Improving a nanobody against a Loigolactobacillus DUF3284 protein

The target is a DUF3284 domain-containing protein from Loigolactobacillus, or possibly one domain of it: MRVEQLLNVPAAFLYHQIIDVELFEIYAHTGQQLTVAQLEGFTYQKQLADDTQAQVTITKNIRNRSYHYQTVTDTNRYEVKYDMLPLEKHKSKIVYEEKIFARAWGQRLLDFISDTFLGGLKRHNFKKMFLQIEKSY

The starting binder is a nanobody (VHH): DVQLVESGGGLVQAGGSLRLSCAASGFTYSSNSMYWGRQAPGKGREWVSGILLLLGETAYASSVKGRFTISRDNAKNTLYLQMNNLKPEDTALYYCARRDYDEDSPPYWGQGTQVTVSS

A model of the two together, with the target as the first chain:
């Protein structure tokens, strides 16, 4: 899934809102209060909504521009990418990408089923969330 | 000055309830998250609950899920922890925490409020 959205806020503001959420998630699952500089390469365990165990790794963290992570389960690897593009002083674009990769030969069928699992995160819900974030500016 | 002031602690019998409050002031930028933590005598600090202030999303340690509820009052800039069905194991110093938007700063912690649950 790929979603692009124009927002009337600086790219730095979007980045900081995403980082705050991600630091919250890390604290909730590990009890660790990281700094932003400690994020890239950090790896932790979490339990997904369906009780599946997953390993999360922060794969990219570029101040005010990019935050990427992957989630690895026994069957799949999920990539999430947030990229913030400054357009004007108080206008930016957020680009959200979500991809699913099978880890084993037989996992192609599970990829079709897993699309239903991730398909619950609709484009509309993503855009609605970032409009709420824009309103907090 | 950044300040976090906890209140509402006290002595309560097992099965009882308490509501903790955390007043926050002096933050230069609002972060989107706040937390409750606790430290029992002779033990390490553990997280209890957290909330994303903008999104309203909450998280709980497994030991308190279903018994504790985190909430906030936007008008008073105050965080709450409603604690029900208290157990002796819940005896601890309870403190709140909040991160400022300074990317390299650790979170700020309050001094805490004591909760003591008698058996």
């Amino acid at each position: 899934m790929r979603v692009e959205q124009l927002l009337n806020v600086p790219a730095a503001f979007l980045y900081h809102q995403i980082i705050d959420v991600e630091l919250f998630e890390i604290y909730a699952h590990t009890g660790q209060q990281l700094t932003v500089a400690q994020l890239e390469g950090f790896t932790y365990q979490k339990q997904l909504a369906d009780d599946t165990q997953a390993q999360v790794t922060i794969t990219k963290n570029i101040r005010n521009r990019s935050y990427h992570y992957q989630t690895v389960t026994d069957t799949n690897r999920y990539e999430v990418k947030y990229d913030m593009l400054p357009l004007e002083k108080h206008k930016s674009k957020i680009v959200y990408e979500e991809k699913i990769f099978a880890r084993a030969w037989g996992q192609r069928l599970l990829d079709f089923i897993s699309d239903t699992f991730l398909g619950g995160l609709k484009r509309h819900n993503f855009k609605k969330m970032f409009l709420q974030i824009e309103k907090s500016y | 000055d950044v300040q976090l002031v906890e209140s509402g602690g006290g002595l309560v019998q097992a099965g009882g309830s308490l509501r903790l409050s955390c007043a926050a002031s002096g933050f230069t930028y609002s972060s989107n998250s706040m937390y409750w933590g606790r430290q029992a005598p002779g033990k390490g600090r553990e997280w209890v609950s957290g909330i994303l202030l903008l999104l309203g999303e909450t998280a709980y340690a497994s030991s308190v899920k279903g018994r504790f509820t985190i909430s906030r009052d936007n008008a008073k800039n105050t965080l709450y922890l409603q604690m029900n069905n208290l157990k002796p194991e819940d005896t601890a110093l309870y403190y709140c925490a909040r991160r400022d938007y300074d990317e390299d700063s650790p979170p700020y912690w309050g001094q805490g409020t004591q909760v003591t649950v008698s058996s």

The site centers on a helical stretch of the target, from H16 to A28. The nanobody's CDR1 hydrogen-bonds to target D20, while binder Y35, W47, L52 and A59 gather around the aromatic rings of target F24 and Y27. CDR3 reaches target H16 and L23 and the loop residues Q33, L34 and R63. Numbering is sequential along each chain and follows no antibody scheme.

Structures and outcomes are computed, so every verdict on binding is a prediction from a modeled interface, not a measurement. Each variant is made from the running best and compared with it.

1. S31→T, in CDR1, outperforms the starting design in silico. Both serine and threonine only graze target D20, so direct contact does not explain the gain. Elsewhere, binder E57 now meets target F24 and binder A59 meets target Y27, which suggests that the extra methyl group subtly changes how the nanobody sits. T31 is carried forward.

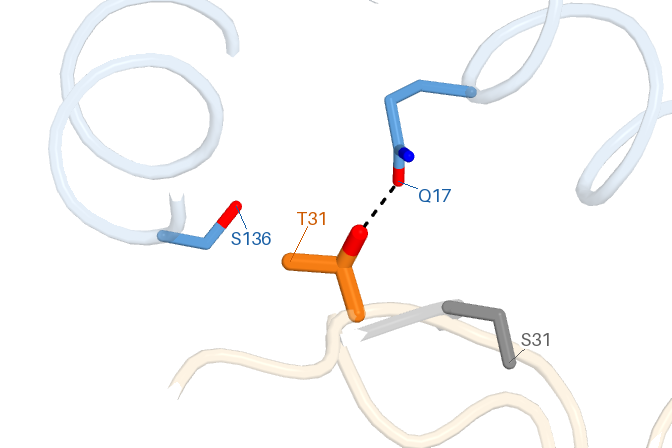
S31→T near target Q17 and S136, with the old binder laid onto the new pose, the old side chain in gray, the new one in orange and target residues in blue. Dashes in these pictures mark polar contacts in a single prediction; the text goes by what most predictions agree on, which may be fewer bonds.

2. A59→V, in CDR2, ranks far worse than the running best. Alanine's lone methyl group lies against target F24, Y27 and A28, whereas the valine variant cannot be placed reliably on the target. The likely reading is that this space is too tight for a branched side chain. A59 stays.

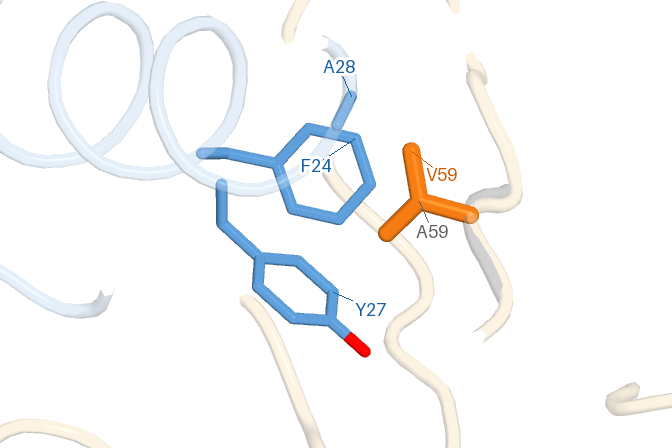
A59→V laid onto the earlier design's pose, beside target F24, Y27 and A28.

3. L52→P/Y101→N underperforms badly in silico and is dropped. Binder L52 had covered target V21 and F24, and binder Y101 had rested on target H16 and D20. No dependable pose emerges for the variant. Proline may distort CDR2, and asparagine lacks the ring's broad surface, but the two effects cannot be separated.

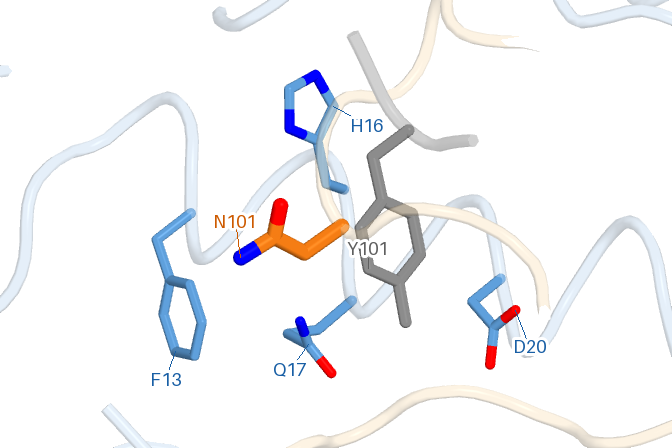
Y101→N laid onto the earlier design's pose, with target F13, H16, Q17 and D20.

4. With R99→P, in CDR3, the design ranks far worse. Arginine does two jobs here, lying against target L23 while hydrogen-bonding to target Q33 and the backbone of L34. Proline has neither the reach nor the donor groups, and merely brushes target D20. Contacts are gained and lost elsewhere, but new ones such as binder W109 on target Q33 evidently do not compensate. R99 is retained.

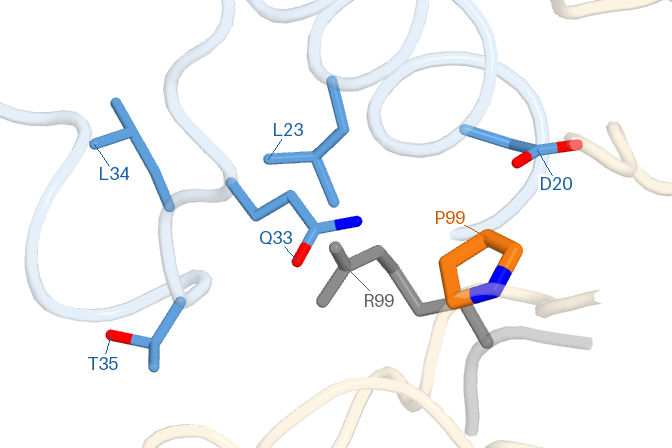
R99→P with target D20, L23, Q33, L34 and T35.

5. L52→D/R99→K also ranks far worse and is discarded. With no trustworthy pose, the explanation rests on the old contacts. Aspartate would put a charge against hydrophobic target V21 and F24. Lysine keeps arginine's charge but lacks the guanidinium group that can donate hydrogen bonds to both target Q33 and L34. Either change could be responsible.

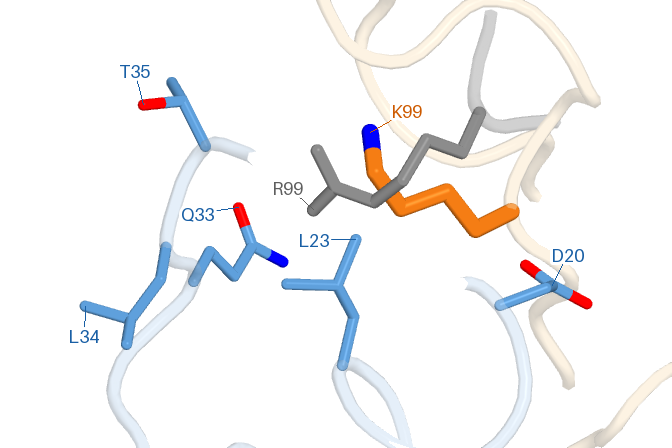
R99→K shown against target L23, Q33 and L34.

6. Y29→F, in CDR1, underperforms in silico. The tyrosine lay against target Y137, but phenylalanine finds no lasting partner and the pose shifts. Binder T31 picks up target F13 and Y137, while binder S33 loses its backbone hydrogen bond to target D20, and binder Y35 leaves target Y27 and Q33 to bond with D20. The hydroxyl of Y29 may therefore help set the nanobody's orientation, and the tyrosine stays.

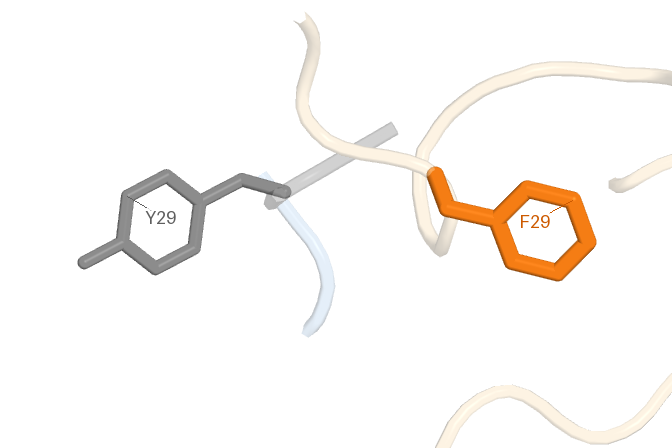
Y29→F with the old binder laid onto the new pose and no target residue close enough to draw.

7. Y29→F/R99→Y ranks far worse than the running best and is not kept. The variant has no reliable placement on the target. Y29→F alone costs less, so the change at 99 probably adds to the damage: a rigid, neutral ring is unlikely to reproduce arginine's bonds to target Q33 and L34.

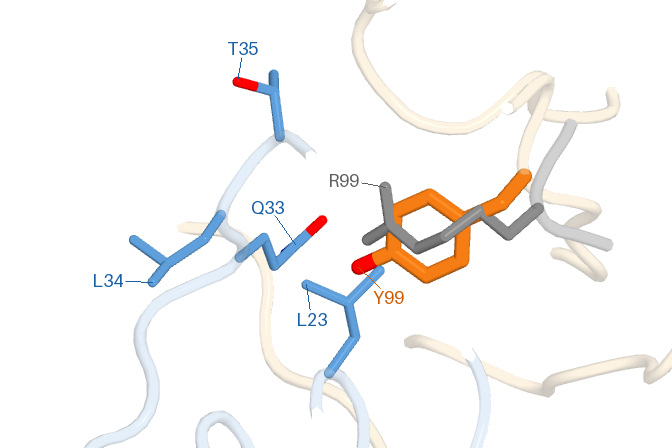
R99→Y beside target L23, Q33, L34 and T35.

8. D104→T, in CDR3, leaves the ranking about level. Aspartate formed a salt bridge with target R63, and threonine makes no persistent contact. That bridge seems to contribute little in this design, as is common for charge pairs that compete with water. The running best keeps D104.

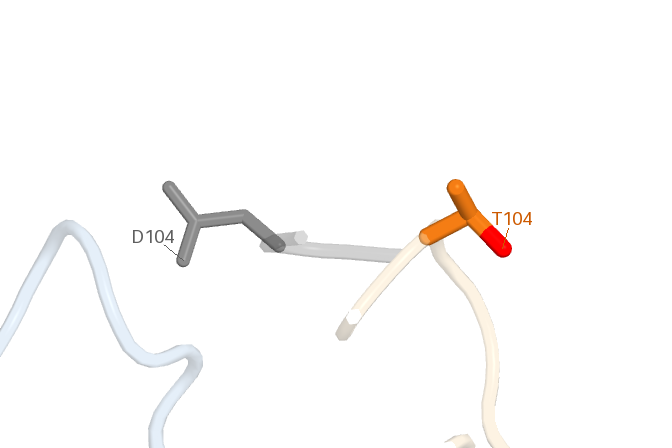
D104→T, with the old binder overlaid on the new pose and no target residue within drawing range.

9. Y29→F/Y101→F underperforms by a wide margin in silico and is set aside. Each change removes a hydroxyl, one from the ring that met target Y137 and one from the ring on target H16 and D20. No credible pose results. Y29→F is already unfavorable alone, but the contacts cannot say why the pair fares worse still.

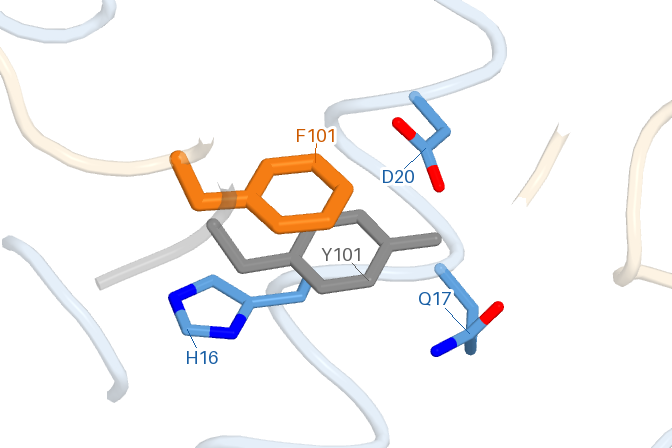
Y101→F near target H16, Q17 and D20.

10. L54→N/E103→D ranks worse. Binder L54 touched target I133, a contact that asparagine gives up, and binder A59 parts from target Y27. Meanwhile, where E103 only skimmed target R63, the shorter D103 forms a salt bridge with it and a hydrogen bond to target H16. The lost hydrophobic contacts may outweigh the polar gains, although neither change is tested alone. Neither is carried forward.

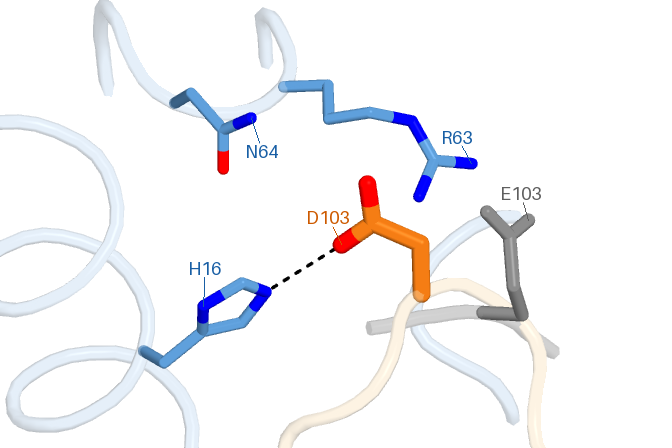
E103→D with target H16, R63 and N64.

11. Y101→F, on its own, outperforms the running best in silico. Tyrosine reached target H16 and D20; phenylalanine keeps both, adds target I19, L23 and V36, and makes a backbone hydrogen bond to H16. Without its hydroxyl, the ring can apparently settle into a nonpolar patch. At target Y27, a backbone hydrogen bond from binder S49 appears and the contact with binder A59 lapses. F101 is carried forward. The same change was part of variant 9, which shows how a poor combination can hide a useful member.

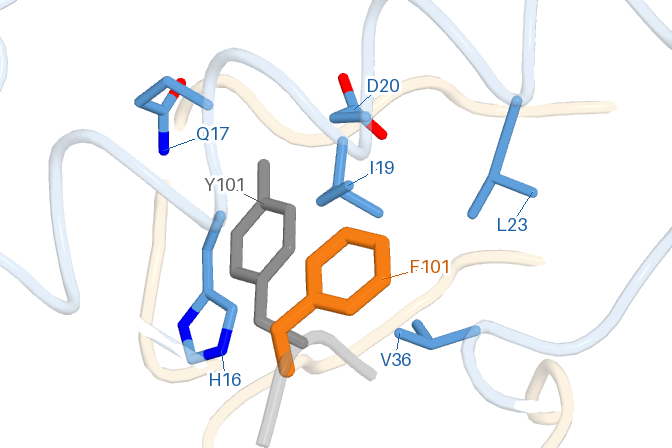
Y101→F among target H16, Q17, I19, D20, L23 and V36.

12. D102→E, in CDR3, makes no appreciable difference to the ranking. Aspartate is at the fringe of target R63, and the longer glutamate only grazes target H16 and R63. The bond from binder S49 to target Y27 disappears without evident cost. Position 102 looks peripheral, and D102 remains.

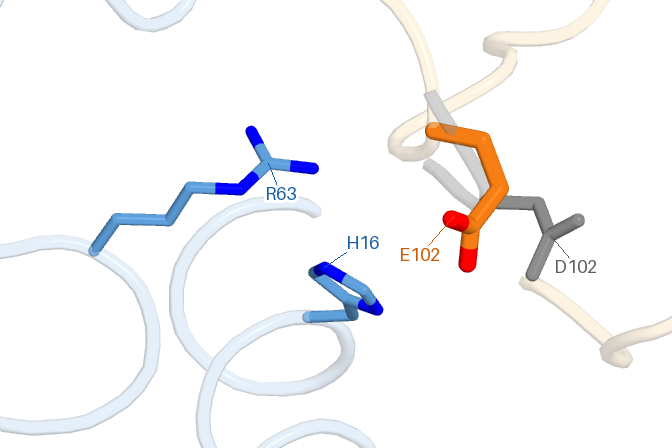
D102→E next to target H16 and R63.

13. S105→G/P106→S, in CDR3, ranks better and becomes the running best. Local contacts hardly explain it: position 105 goes from no stable contact to brushing target L34 and V36, and position 106 grazes target T35 before and after. The clearer differences are in CDR1, where S30 gains hydrogen bonds to target Q17 and S136, and N32 bonds to Q17 as T31 lets go of it. A more flexible CDR3 may let the whole nanobody reseat, but neither change can be credited individually.

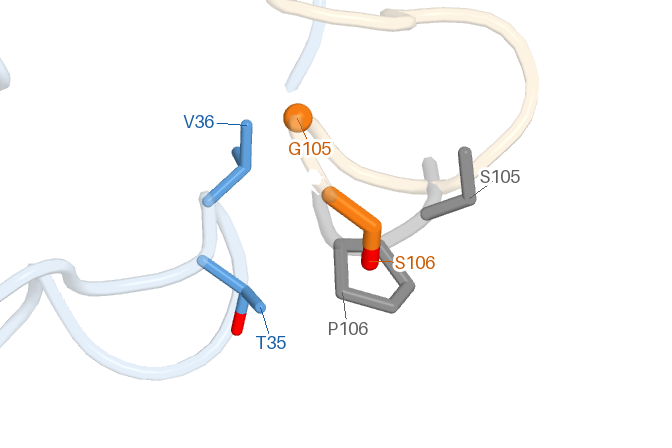
S105→G/P106→S alongside target T35 and V36.

14. L54→W, in CDR2, ranks about the same. By now the leucine has no consistent contact, whereas the larger tryptophan reaches target M129 and Q132. Binder N32 loses its hydrogen bond to target Q17, so gain and loss may cancel, or this edge of the site may simply matter little. L54 is kept.

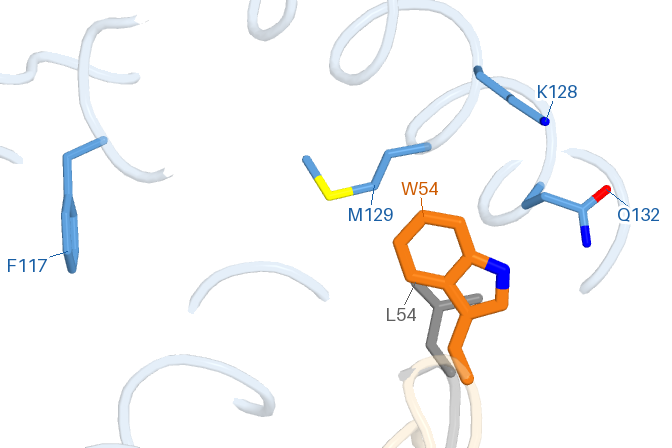
L54→W with target F117, K128, M129 and Q132.

15. S30→T, in CDR1, roughly ties with the running best. Threonine preserves serine's backbone hydrogen bond to target Q17 and its hydrogen bond to target S136, and adds some packing against S136. The shared hydrogen bonding is probably what counts here, with the methyl group merely tolerated. S30 stays.

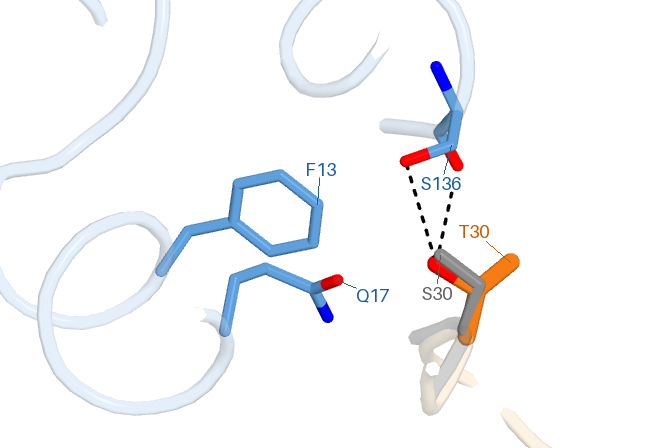
S30→T near target F13, Q17 and S136.

16. S33→Y/L54→W underperforms heavily in silico and is rejected. Binder S33 held target D20 through both backbone and side-chain hydrogen bonds; tyrosine lies against target D20 and F24 but makes neither bond. Binder N32 loses target Q17 and V21, and binder Y35 loses target F24. New contacts, including binder W54 on target I133 and a salt bridge from binder R99 to D20, do not rescue the design. Since L54→W alone is neutral, the bulky residue at 33 is the likely cause.

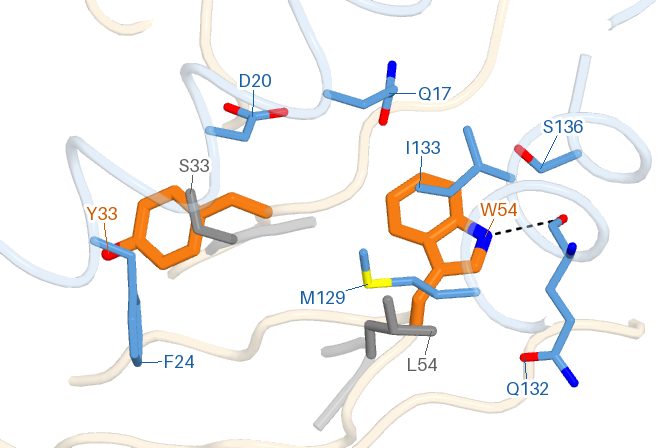
S33→Y/L54→W with target residues including D20, F24, M129 and I133.

17. L54→I/E57→R comes out about even. Isoleucine reaches target M129 and I133, where leucine had no firm hold. Arginine keeps glutamate's contact with target F24 and turns a like-charge pairing with target E25 into a salt bridge. Both look favorable, and the only contact lost elsewhere is binder N32 on target V21, so the contacts do not readily explain the flat result. Neither change is adopted.

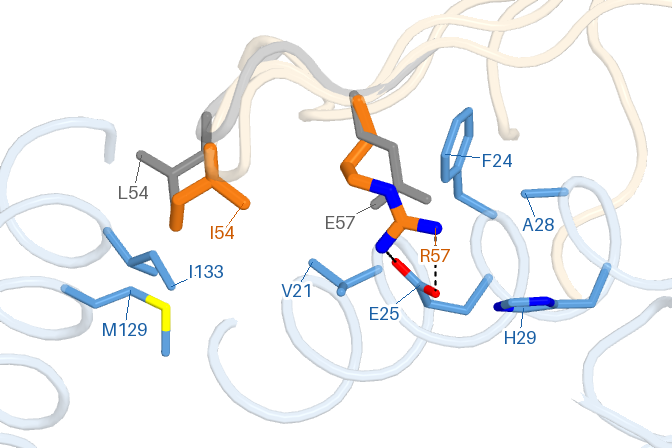
L54→I/E57→R with target residues including F24, E25, M129 and I133.

The overall best is variant 13, which carries S31→T/Y101→F/S105→G/P106→S. It ranks far better than the starting design, and its interface is predicted with confidence.

Its sequence is: DVQLVESGGGLVQAGGSLRLSCAASGFTYSTNSMYWGRQAPGKGREWVSGILLLLGETAYASSVKGRFTISRDNAKNTLYLQMNNLKPEDTALYYCARRDFDEDGSPYWGQGTQVTVSS

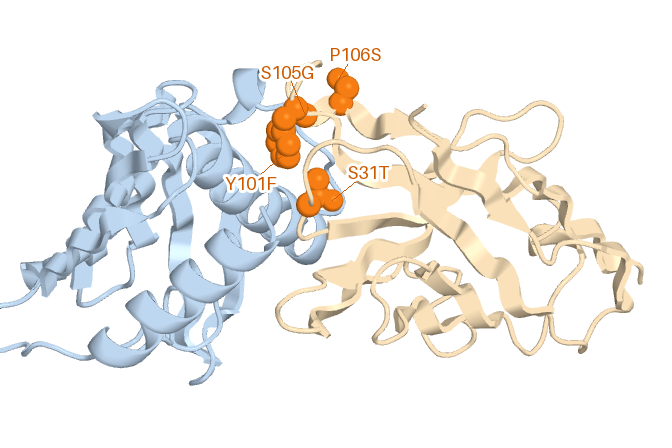
The final complex, with the target in pale blue, the binder in pale orange and the side chains that differ from the start as orange spheres.

The predictions favor a binder that combines hydrogen bonds and close packing along the target helix. Small polar residues in CDR1 supply the bonds: S30 to target Q17 and S136, N32 to target Q17 and D20, and S33 to D20. Binder Y35, W47, L52 and a small A59 cover the hydrophobic face formed by target V21, F24, Y27 and A28. Tyrosine is preferred over phenylalanine at binder position 29, which ends up against target F13.

In CDR3, the predictions favor arginine at 99 to span target L23, Q33 and L34, and phenylalanine at 101 for the patch around target H16, I19 and V36. They also prefer the G105/S106 pair, perhaps for its flexibility. Binder D104 finishes in contact with target T35, V36, A37 and R63, although replacing it in an earlier design made little difference.

The changes to avoid are added bulk at binder position 59 and probably 33, and loss of the arginine at 99. Proline or aspartate at 52 and asparagine at 54 are suspect, though each was seen only beside another change. Extra hydrophobic contact at 54 and new salt bridges to target E25 or R63 bring no predicted gain in binding in the variants that have them.